Substitutions in a nanobody against a bacterial rhodanese-related sulfurtransferase

The target is a bacterial rhodanese-related sulfurtransferase: MVDLSMLDWLEEWYQGQCNGDWEHQYGIKIDTIDNPGWEVSIDLHGTRLYGRKFTDVRFQYDDEIDWFFVTIRDGTFNGVGGARNLSNIIGEFKKFVMDTQREIDQLDT

The starting nanobody, numbered sequentially along its chain, is: EVQLVESGGGLVQPGGSLTLSCAASGSISRFKALAWYRQAPGKKRELVAGILKSGMEIYMDSVKGRFTISRDNAKNSVYLQMNSLRAEDTAVYYCAASKAVPAIMRGKADYWGQGTLVTVSS

All structures here are computed, and every statement about binding is a prediction from those models rather than a measurement.

The first variant, E57L in CDR2, ranks lower than the starting design. The glutamate lies against R73, on a target strand, and forms a salt bridge with it, whereas the leucine cannot be placed with any certainty. A bulky nonpolar group is plausibly a poor neighbour for the charged arginine, though the uncertain placement limits that inference. The starting design remains the current lead.

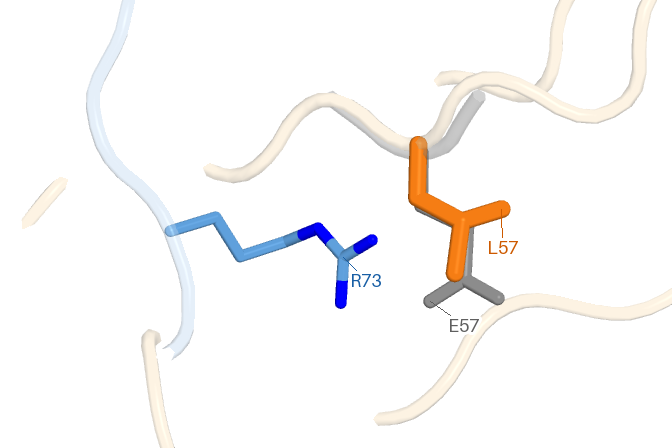
E57L beside target R73, with the old side chain in gray, the new one in orange and the target in blue. Here and below, any dashes link polar atoms that lie close in one sampled model; the text follows the consensus of the predictions, so the two can differ.

With P102N in CDR3, predicted affinity increases. The proline rests against target W67, and asparagine keeps that contact while adding a hydrogen bond to N35 in a target loop. A small amide seems to suit this spot, where an aromatic ring adjoins polar loop residues. The gain comes even though binder M56 loses contact with target E39 and binder K64 loses its hydrogen bond to the backbone of target I72. P102N is carried forward.

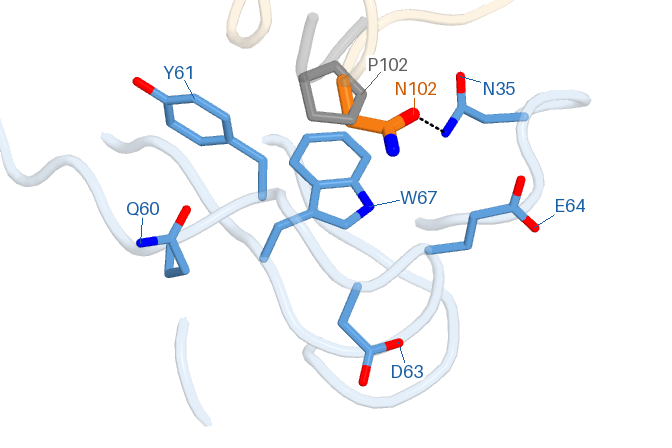
P102N among target N35, Q60, Y61, D63, E64 and W67.

S54G in CDR2 ranks lower than the current lead. The serine donates a hydrogen bond to E39 on a target strand, while glycine, lacking a hydroxyl, only grazes it. Elsewhere, binder Y59 gains a hydrogen bond to target R73, but target R58 loses both its backbone hydrogen bond with Y59 and its salt bridge with binder D61. The missing hydroxyl is the simplest explanation, perhaps compounded by a more flexible loop. Serine stays.

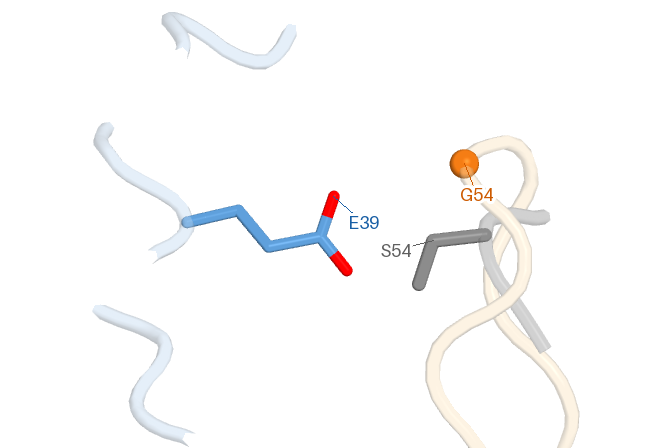
S54G next to target E39.

E57A leaves predicted affinity about the same. Alanine gives up the salt bridge to target R73 and makes no lasting contact of its own. Binder M56 shifts from target V80 to E39, binder K64 regains its bond to the target I72 backbone, and binder Y59 loses its backbone bond with target R58. The salt bridge therefore looks dispensable, which suggests that leucine's trouble lies in what it adds beside the arginine. The current lead keeps E57.

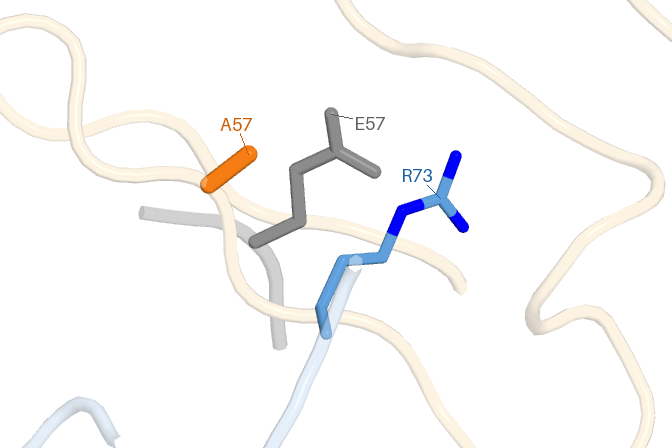
E57A with target R73.

K32Q in CDR1 ranks higher and joins P102N in the current lead. The lysine contacts D34, in a target loop, and forms a salt bridge with it, while glutamine keeps the contact without the charge. Binder M56 picks up target E39, and binder D61 loses its salt bridge to target R58. These contacts do not readily explain the gain, although a neutral amide may cost less than lysine to withdraw partly from water.

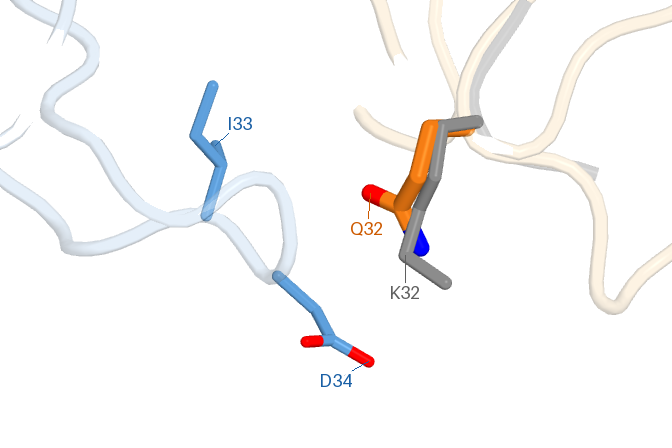
K32Q beside target I33 and D34.

Predicted affinity decreases with E57Y, and the glutamate is retained. Tyrosine still lies against target R73 but cannot form the salt bridge. Since alanine loses that bridge at no evident cost, the likelier problem is the bulk of the ring, much as with leucine.

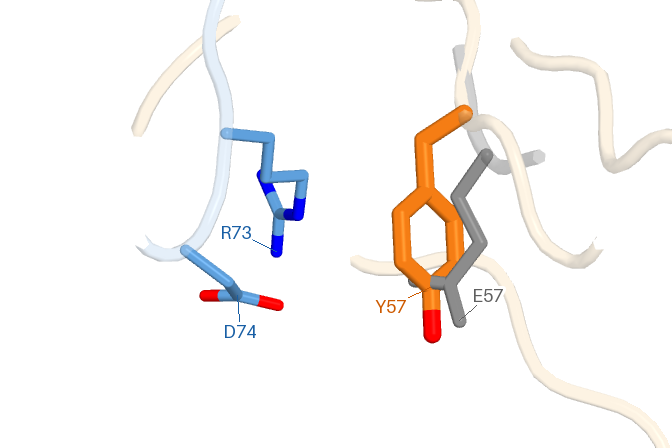
E57Y near target R73 and D74.

N102M ranks far lower and is set aside. In the model of the current lead, the asparagine sits against target W67 and hydrogen bonds to the backbone of target E64. Methionine touches both residues but loses the hydrogen bond, and neighbouring binder V101 comes away from target V80. The longer side chain probably both removes a polar anchor and disturbs the seating of CDR3.

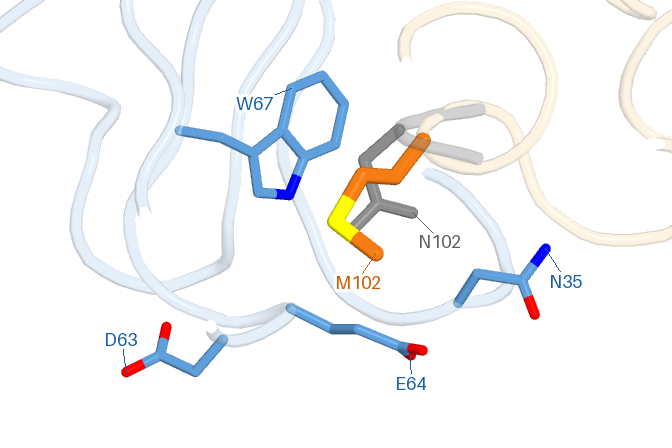
N102M among target N35, D63, E64 and W67.

With N102H, predicted affinity decreases. Histidine contacts target E64 and W67 and makes a backbone hydrogen bond to target N35, but the asparagine's bond to the E64 backbone is gone. Binder V101 again leaves target V80, this time for I33. Polarity alone is apparently insufficient, and the ring may be too large to sit as the amide does. N102 stays.

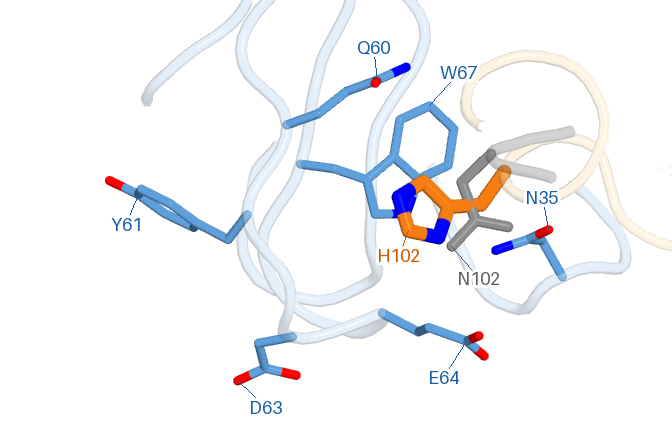
N102H with target N35, Q60, Y61, D63, E64 and W67.

The CDR3 substitution A100G ranks lower, so alanine is kept. Either residue makes only glancing contact with target N35. The neighbours actually gain contacts, with binder V101 reaching target I33, and binder N102 touching target E64 and forming a backbone hydrogen bond to N35. The contacts thus leave the result unexplained, though glycine may loosen the loop and make its bound shape more costly to adopt.

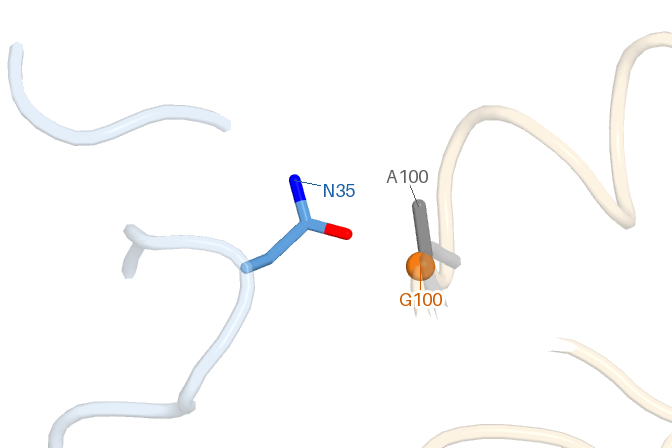
A100G beside target N35.

S98A, also in CDR3, increases predicted affinity and is carried forward with K32Q/P102N. Neither serine nor alanine makes a persistent contact with the target, so any effect is presumably indirect. Alanine might fit better within the nanobody at the base of the loop, but the contacts offer no evidence on this.

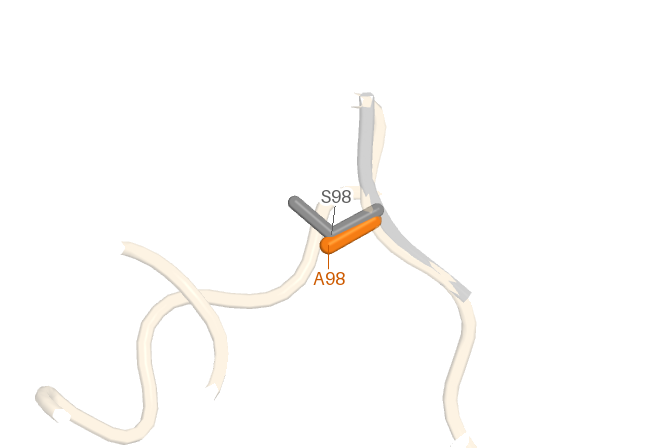
S98A, with no target residue close enough to be drawn.

Predicted affinity decreases sharply with M105S in CDR3. The methionine lies against F69 on a target strand, whereas serine leaves that ring and touches target Y61. Binder V101 also loses target V80. A long, flexible, nonpolar side chain is well suited to covering an aromatic surface, and serine is probably too short and polar for the job. Methionine remains.

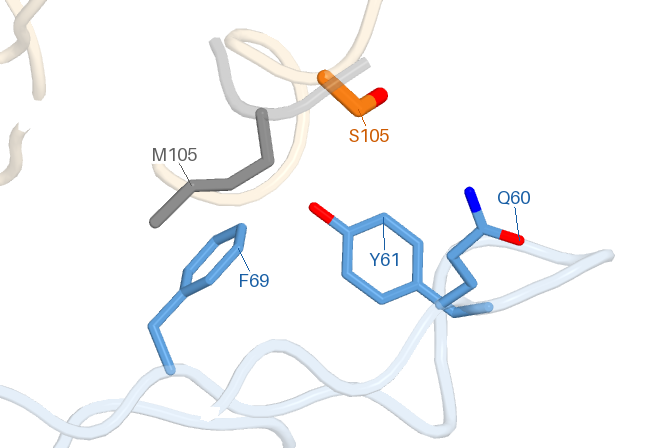
M105S with target Q60, Y61 and F69.

N102Y ranks far lower than the current lead, whose asparagine now hydrogen bonds to target N35 and the backbone of target D63. Tyrosine keeps the contact with target W67 and adds E64, but gives up those hydrogen bonds, and binder V101 trades target V80 for I33. The added aromatic surface apparently cannot make up for the lost polar fit, and the variant is dropped.

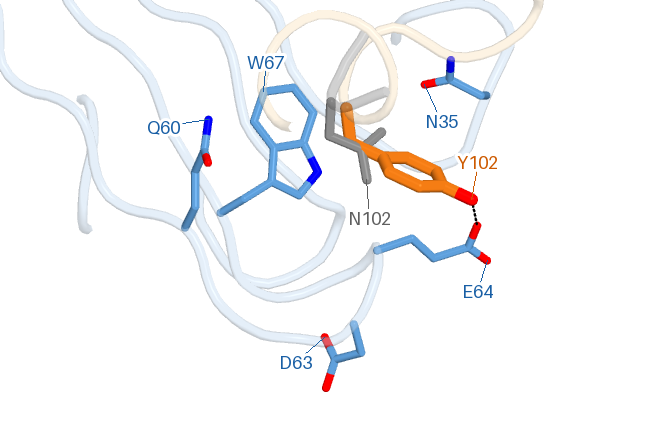
N102Y among target N35, Q60, D63, E64 and W67.

Q32Y brings a large decrease in predicted affinity. The glutamine rests against target D34, while tyrosine contacts the adjacent I33, and binder N102 loses its hydrogen bond to target N35. Because CDR1 and CDR3 meet the same stretch of target, a large ring in one may unsettle the other. Glutamine is retained.

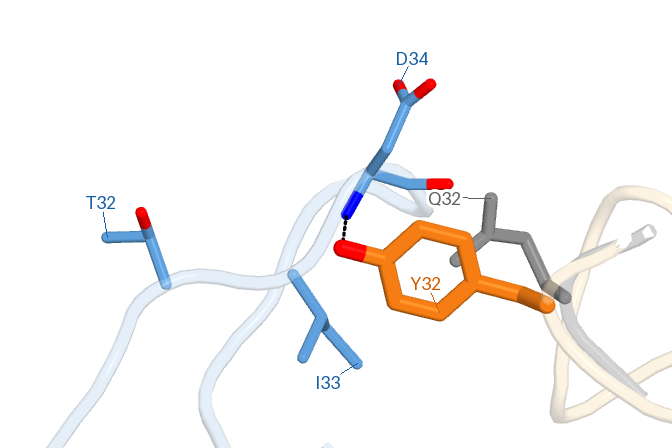
Q32Y beside target T32, I33 and D34.

The N102K variant ranks far lower and is not kept. Lysine stays against target W67 and forms a salt bridge with target E64, but the hydrogen bonds to target N35 and the D63 backbone disappear. Binder A100 gains contact with N35, while binder V101 moves from target V80 to I33. Methionine, histidine, tyrosine and lysine all cost V101 its contact with V80, which suggests that extra size at position 102 displaces the loop even when the charge is complementary.

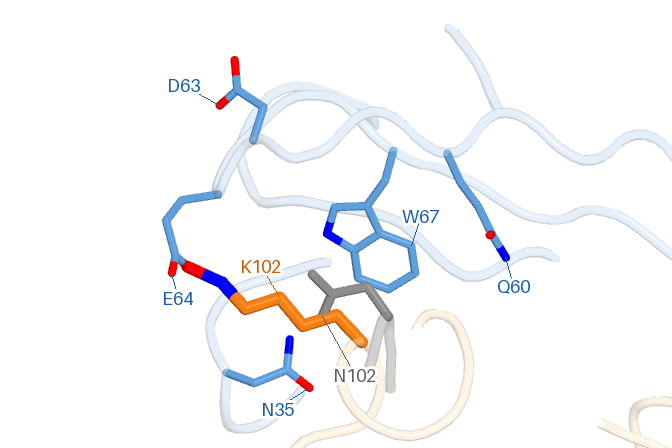
N102K with target N35, Q60, D63, E64 and W67.

For Y59N in CDR2, predicted affinity decreases. The tyrosine lies against target R73, and asparagine replaces that packing with a hydrogen bond. A broad ring against the arginine is probably worth more here than a polar bond that must compete with water, and tyrosine stays.

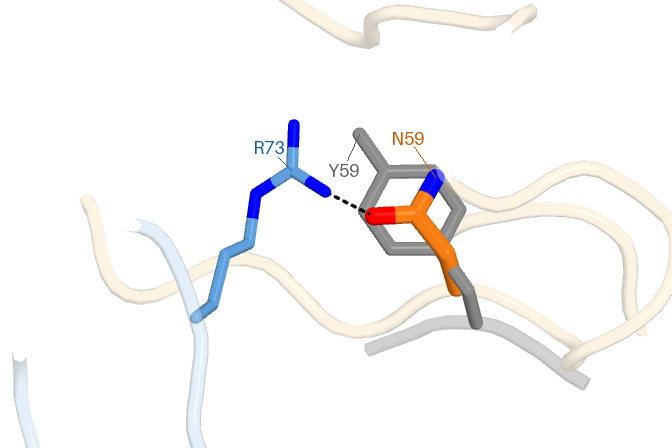
Y59N next to target R73.

E57Y, now tried with S98A present, ranks far lower and is rejected. As before, tyrosine keeps contact with target R73 and loses the salt bridge. New hydrogen bonds from binder K64 to target T71 and from binder N102 to the target E64 backbone do not compensate. The result again suggests that a bulky uncharged group is unwelcome here, though the contacts do not show why the penalty is larger this time.

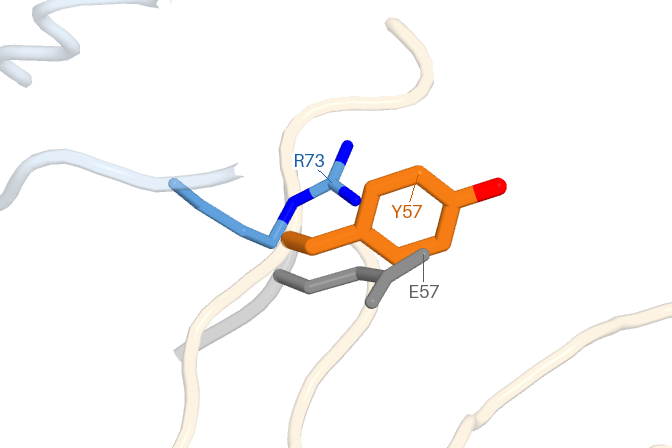
E57Y beside target R73.

The best design overall is K32Q/S98A/P102N, which ranks far higher than the start and has an interface modelled with moderate confidence. Its sequence is: EVQLVESGGGLVQPGGSLTLSCAASGSISRFQALAWYRQAPGKKRELVAGILKSGMEIYMDSVKGRFTISRDNAKNSVYLQMNSLRAEDTAVYYCAAAKAVNAIMRGKADYWGQGTLVTVSS

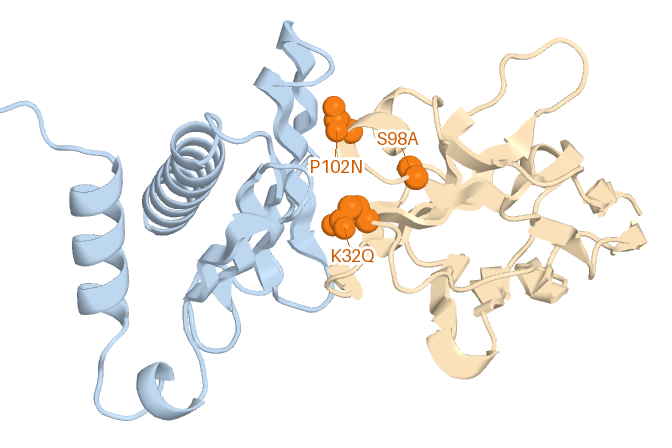
The whole final complex, with the target in pale blue, the binder in pale orange and the side chains of K32Q/S98A/P102N as orange spheres.

The predictions favor a binder that covers the target's strand residues W67, F69 and V80 with nonpolar side chains. Binder M56, I58 and M105 meet F69, binder L52, M56 and V101 meet V80, and V101 also lies against W67. Of these binder positions only 105 is varied, and it strongly prefers methionine to serine. Target R73 is better served by the ring of binder Y59 than by a small amide, while binder position 57 accepts glutamate or alanine and disfavors leucine and tyrosine.

Around that patch, the predictions favor modestly sized, neutral polar side chains on the binder: N102 against target W67 and bonded to the loops bearing N35 and D63, Q32 against target D34, and S54 bonded to target E39. Alanine is preferred at binder positions 98 and 100, despite little or no target contact. The models argue against glycine at 54 or 100, tyrosine at 32 and larger side chains at 102, and they give no support to giving up a well-fitting amide for a salt bridge.